# Fitting a helical minibinder to the strands and loops of a secreted protein

An exposed face of β-strands poses an awkward chemical problem when its aromatic and aliphatic side chains are interspersed with polar and charged ones. A binder has to cover the greasy patches without stranding the polar groups beside them. This site, on a secreted protein or possibly one domain of it, had that mixture, with loops at its edge.

Target sequence: MTKLHTLMLTGCLLALSPLASAETVNLTNSADGANRDAGIAAVKKKLQDACTDRKGSPDAASFEVVFEKTSENPNVPKPYYVDGKMKCELPG

Starting binder, 92 residues: NIKEKLKELKKLAKKVGENPYEAPKESIERIGDMAYEILFSFDPEKEPEYNKLVMKAFSFANSVELLKKGEISLEELQDSYNSLIKAIEALL

The predicted pose of the binder on its target:
Amino acid sequence: MTKLHTLMLTGCLLALSPLASAETVNLTNSADGANRDAGIAAVKKKLQDACTDRKGSPDAASFEVVFEKTSENPNVPKPYYVDGKMKCELPG
Amino acid sequence: NIKEKLKELKKLAKKVGENPYEAPKESIERIGDMAYEILFSFDPEKEPEYNKLVMKAFSFANSVELLKKGEISLEELQDSYNSLIKAIEALL
């Protein structure tokens, strides 16, 4: 490794530390669907869109179902209901 | 008289939400019972917003139980509470 290579790596590390502060928040939302897969996809999309609307980076792997229930009224066209949460990393 | 049911549900949800740790199980169950009464009191094809309100009421009742078990945070309960209250007020 050359002396220039070492200096560049050191400079990059110093430049990142004081300005790389990010804030993670939990977003929550709800959706309906014809079935579980549809409801999950819909609530994930709402959470990802809410995060990106705030210029954040959604953590899709953090998604969790908080509550789910299928409506017992047979006339409801989208009977599956879900509440979900997802972490959103906001810019500092 | 669905609006009278909504006003009573709102009142009960507020009482439970103000002191969720000490809310009697009977009060939590009554929220679910009222949600069931509303569930069969509207036409889900013409009035789909009532189904979403009903599901939010079930979700809130469940959130109180989870809070008492230490499975969710108070912030998560407050999100569920606020979501239910907003849904009720939109239909009053």

At the outset, the binder's helix 3 lay across the target's F67, K69 and Y81. Helix 2 met the target loop at E72 and N73, and helix 4 reached the target's K85. All structures and outcomes here were computed, and none was confirmed by experiment. Each variant was built on the reference, the top-ranked design at that point, and compared with it.

## Helix 3 and its flanks

The first variant combined E47I, S63Y and I72V, and it ranked better. Binder S63 had made no lasting contact, whereas Y63 lay against the target's V66 and D83. Binder V72 grazed target V66, and I47 found no steady partner. Hydrogen bonds also appeared from binder Y36 to target K69 and from binder N62 to the target's V66 backbone. The tyrosine's reach was a plausible cause, though not isolated here. All three changes were carried forward.

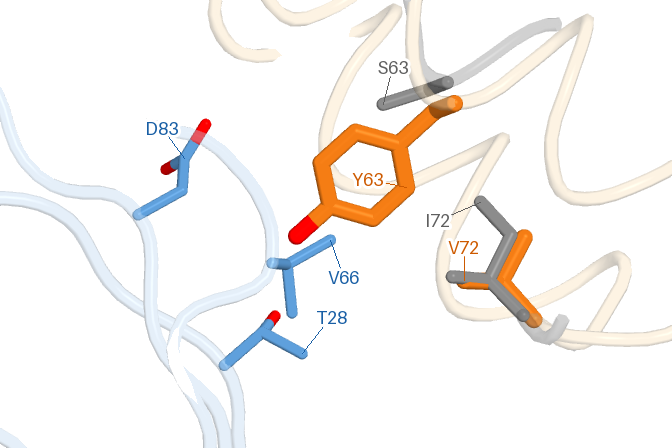
S63Y and I72V near target T28, V66 and D83, with the old binder overlaid on the new pose, old side chains gray, new ones orange and target residues blue. These views use one predicted model apiece and draw its polar contacts as dashes; the discussion ignores those that don't recur across predictions.

K52L, N62M and Y63N together ranked far worse, with no reliable binding geometry. In the reference, binder K52 formed a salt bridge with target D32, N62 held the target's V66 backbone and F67, and Y63 covered V66 and D83. Leucine and methionine cannot reproduce those polar bonds, and asparagine is much shorter than tyrosine, so any of the changes could have contributed.

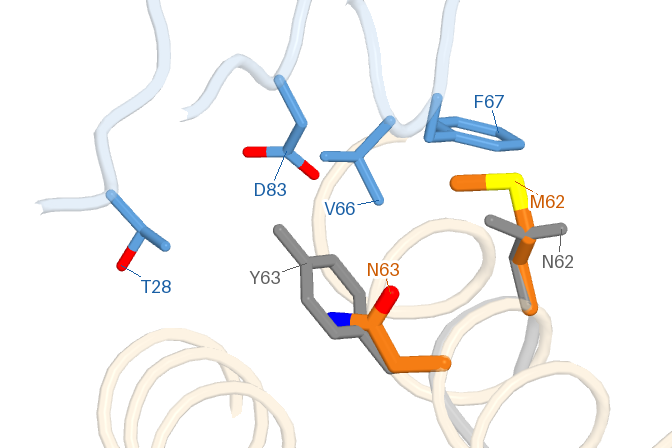
Y63N and N62M overlaid on the reference pose, near target V66, F67 and D83.

N51Y, in helix 3, was disfavored by the calculation. Binder N51 had hydrogen-bonded to target S71 while resting against V76. Tyrosine touched both and reached the target's P79 backbone, but the S71 bond disappeared, as did the bond from binder Y36 to target K69. The small amide apparently suited this loop better than a bulky ring.

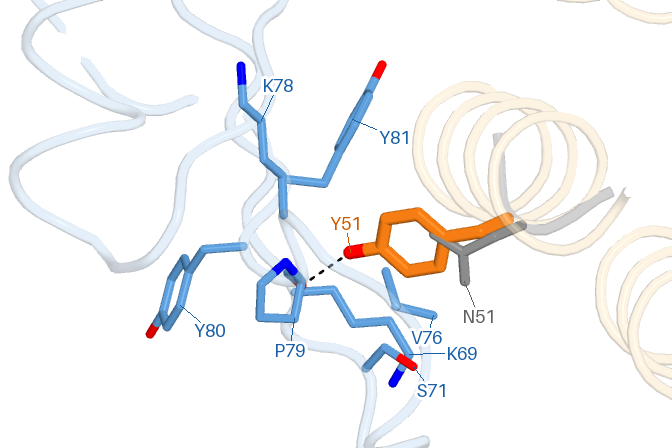
N51Y among target S71, V76 and P79.

The combination of N51Q, L74Q and E76W ranked much worse and could not be placed confidently on the target. Glutamine lengthened the binder side chain bonded to target S71, and tryptophan removed helix 4's salt bridge to target K85. Binder L74 had no steady contact to lose. These effects could not be separated.

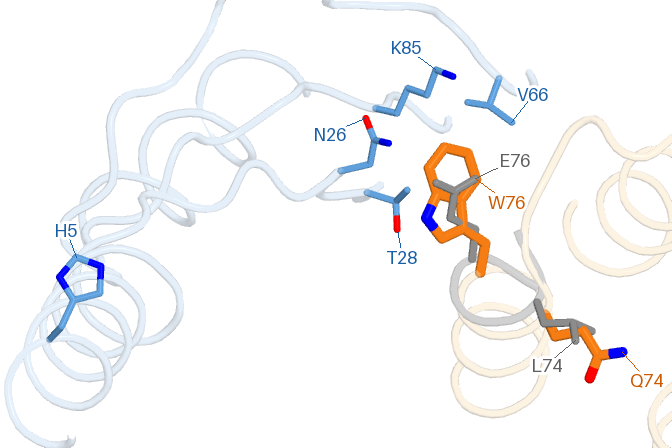
E76W and L74Q, with target N26, T28 and K85.

With S59Q and E75G, the design was expected to be a far weaker binder, and no dependable pose emerged. Binder S59 had fitted against target F67 while hydrogen-bonding to D83, a spot that glutamine might crowd. Binder E75 had no regular partner, but glycine could have destabilized helix 4.

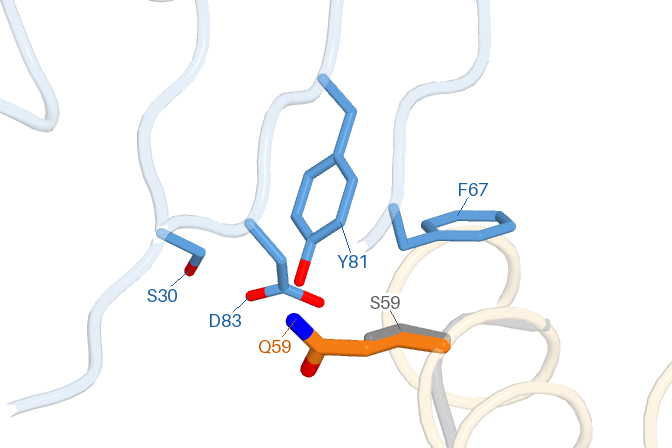
S59Q overlaid on the reference pose, beside target F67, Y81 and D83.

Reverting the binder's tyrosine alone, Y63S, ranked far worse. Its packing against target V66 and D83 vanished, and serine made no lasting contact in exchange. This supported position 63 as a contributor to the first variant's gain, probably through a side chain long enough to reach the strands.

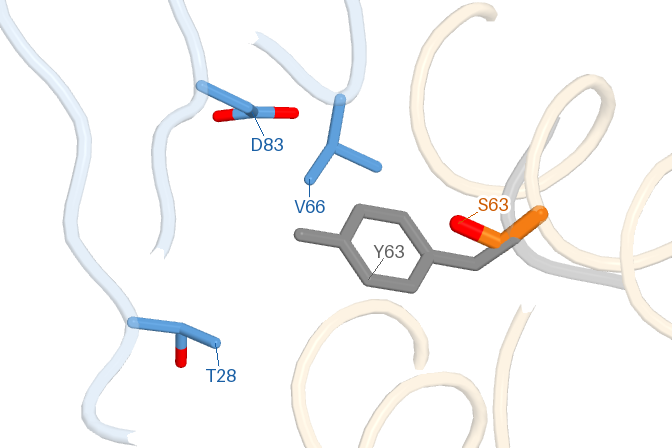
Y63S opposite target T28, V66 and D83.

## The rim of the interface

I47L left the ranking essentially unchanged. Leucine settled against the target loop at N75 and V76, where isoleucine had made no steady contact, but the salt bridge from binder K52 to target D32 was lost. Gain and loss may have cancelled, and the reference kept I47.

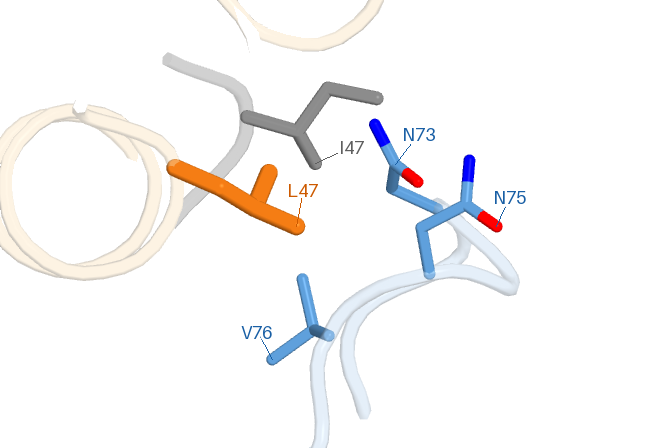
I47L beside target N73, N75 and V76.

In helix 4, E75A with E76R was strongly disfavored, leaving the binding mode uncertain. Binder E75 had no stable contact, but E76 had paired with target K85. Arginine replaced that attraction with a like charge, making it the likelier culprit, although it was not tested alone.

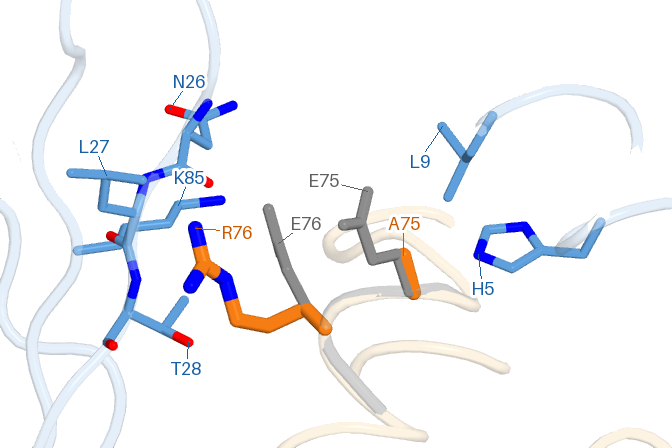
E75A and E76R overlaid on the reference pose, near target N26, T28 and K85.

## Along the strand face

Y63R ranked far below the reference and gave no trustworthy pose. Arginine might have been expected to pair with target D83, which the binder's tyrosine had touched along with V66. Length alone was evidently insufficient, and perhaps a charged group was poorly tolerated beside the valine.

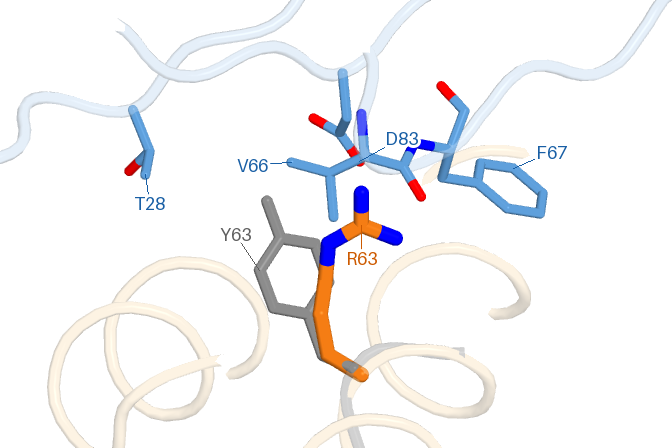
Y63R overlaid on the reference pose, near target V66, F67 and D83.

The conservative change K56R gave a design expected to be a weaker binder. Lysine had hydrogen-bonded to target S30, whereas arginine only brushed S30 and Y81. The links from binder Y36 to target K69 and binder K52 to target D32 also went. Since the charge was preserved, the shape of the side-chain tip probably mattered.

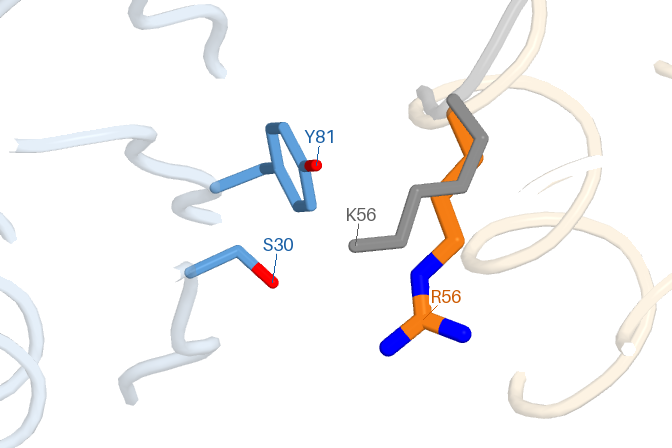
K56R next to target S30 and Y81.

Pairing M55V with D79S ranked far worse, without a well-defined complex. Binder M55 had stretched across target K69, S71 and Y81, while D79 only skimmed target T28. Valine is shorter, branched and less comfortable in a helix, so lost central packing was a reasonable but unproven explanation.

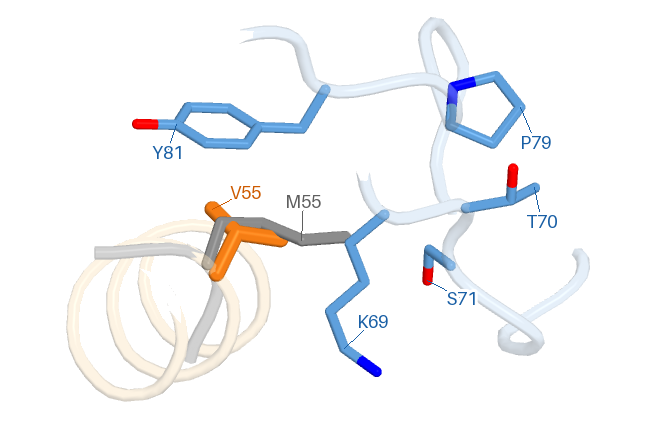
M55V facing target K69, S71 and Y81.

## The binder loop and the ends of helix 3

E71K, in the binder loop before helix 4, was favored by the calculation and entered the reference. Glutamate and lysine alike made only glancing contact with target K85. The contacts did not explain the gain, and simple charge pairing would have suggested the opposite.

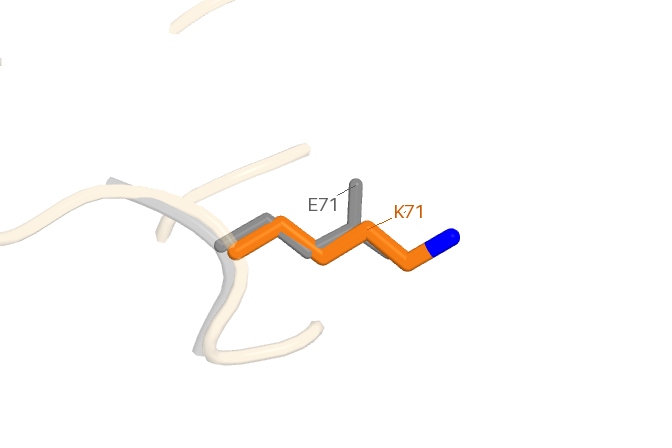
E71K, with no target residue near enough to be drawn.

P48L with N62H ranked better, and both were carried forward. Binder P48 had lacked a steady contact, but leucine packed against target P77, and neighboring binder I47 now engaged target N75 and V76. Histidine preserved asparagine's hydrogen bond to the target's V66 backbone and its contact with F67. Added nonpolar cover on the target loop may have helped, though neither change was isolated.

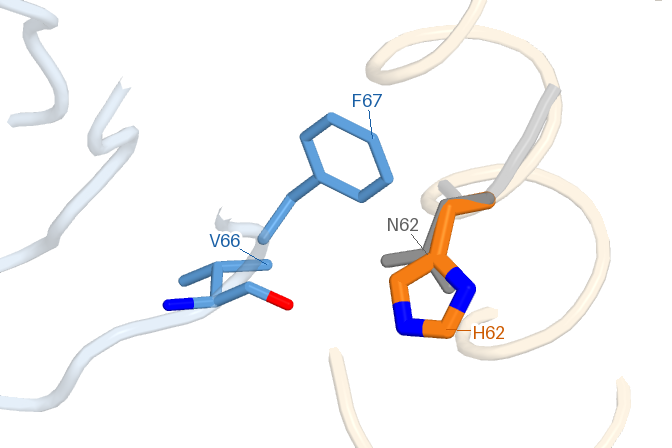
N62H against target V66 and F67.

N51Y, tried on this newer reference, ranked far worse. Tyrosine again traded the hydrogen bond to target S71 for one to the P79 backbone. Binder L48 gained contact with target V76, but binder Y36 lost its packing on target E72, and binder I47 left target N75. The ring seemed to disturb the fit around the loop.

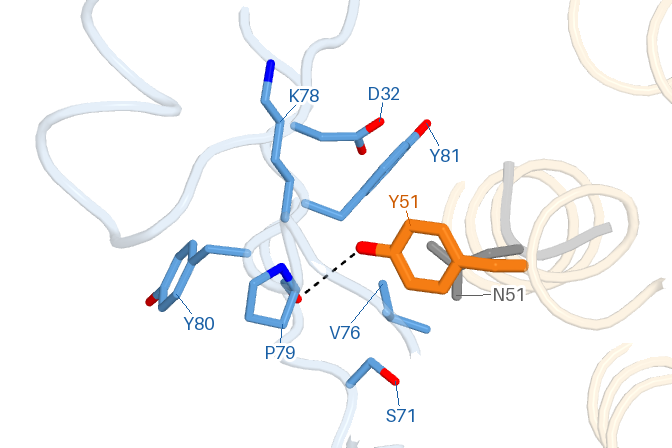
N51Y, with target S71, V76 and P79.

## The core and the V66 edge

The calculation heavily disfavored M55V, H62Y and V72D together, and no convincing pose remained. Valine again shortened the binder's contact with target K69, S71 and Y81. Tyrosine enlarged the residue bonded to the target's V66 backbone, and aspartate put a charge where binder V72 had lightly touched target V66 and K85. Blame could not be assigned to one change.

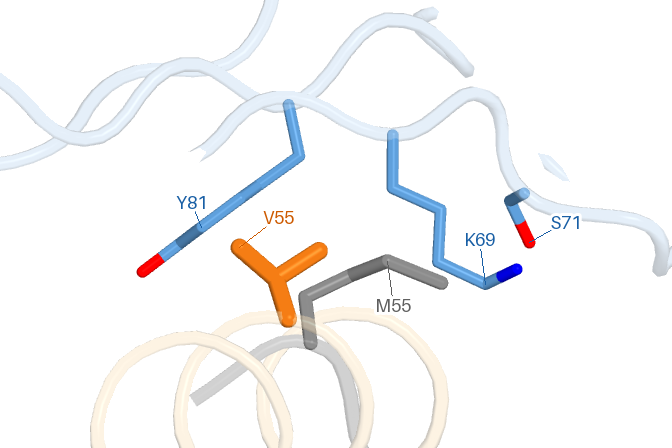
M55V overlaid on the reference pose, near target K69, S71 and Y81.

Y63Q was expected to be a stronger binder and was kept. Glutamine retained the packing on target V66 but gave up tyrosine's contact and hydrogen bond with D83. Binder D79 gained a hydrogen bond to target T28, while binder H62 lost its bond to the target's V66 backbone. A ring was therefore dispensable, and an uncharged side chain that reached V66 appeared to be enough.

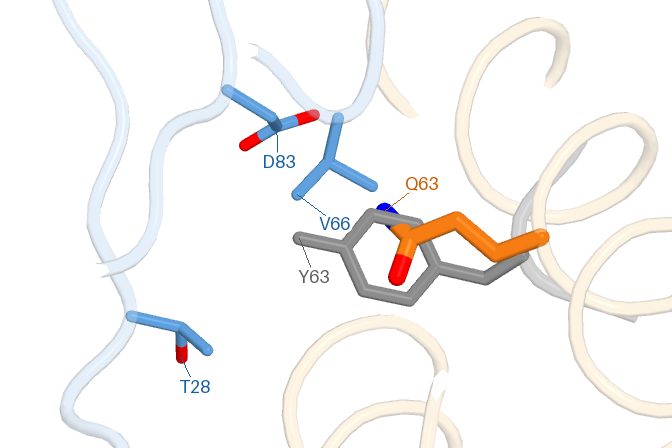
Y63Q near target T28, V66 and D83.

## What the site asks of a binder

That variant was the best overall and ranked far better than the start, with a confidently predicted interface. It carried E47I, P48L, N62H, S63Q, E71K and I72V.

Final binder: NIKEKLKELKKLAKKVGENPYEAPKESIERIGDMAYEILFSFDPEKILEYNKLVMKAFSFAHQVELLKKGKVSLEELQDSYNSLIKAIEALL

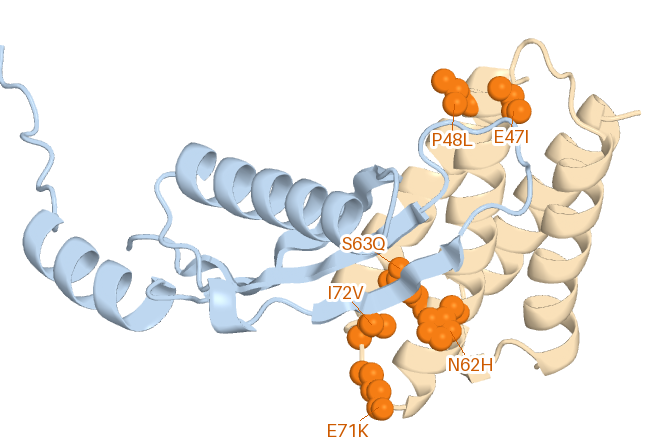
The final complex, with the target pale blue, the binder pale orange and side chains that differ from the start as orange spheres.

The predictions favored a helix 3 that mixed nonpolar packing with well-placed polar groups. Binder M55, F58 and H62 covered the patch formed by target F67, K69 and Y81, and small S59 bonded to target D83. Single changes gave the clearest preferences: asparagine at binder 51 for target S71, lysine at binder 56 for target S30, and a long neutral side chain at binder 63 for target V66, with glutamine ahead of tyrosine. Lysine at binder 71 was also favored, for unclear reasons.

At the edges, the favored design placed aliphatic I47 and L48 against the target's N75–P77 loop and Y36 against target E72. Its acidic E76 and D79 faced target K85 and T28, respectively.

The calculations argued against tyrosine at binder 51, arginine at 56, and serine or arginine at 63. Shortening binder M55, enlarging S59 or removing the acid at 76 also looked risky, although those changes were only tried in combination.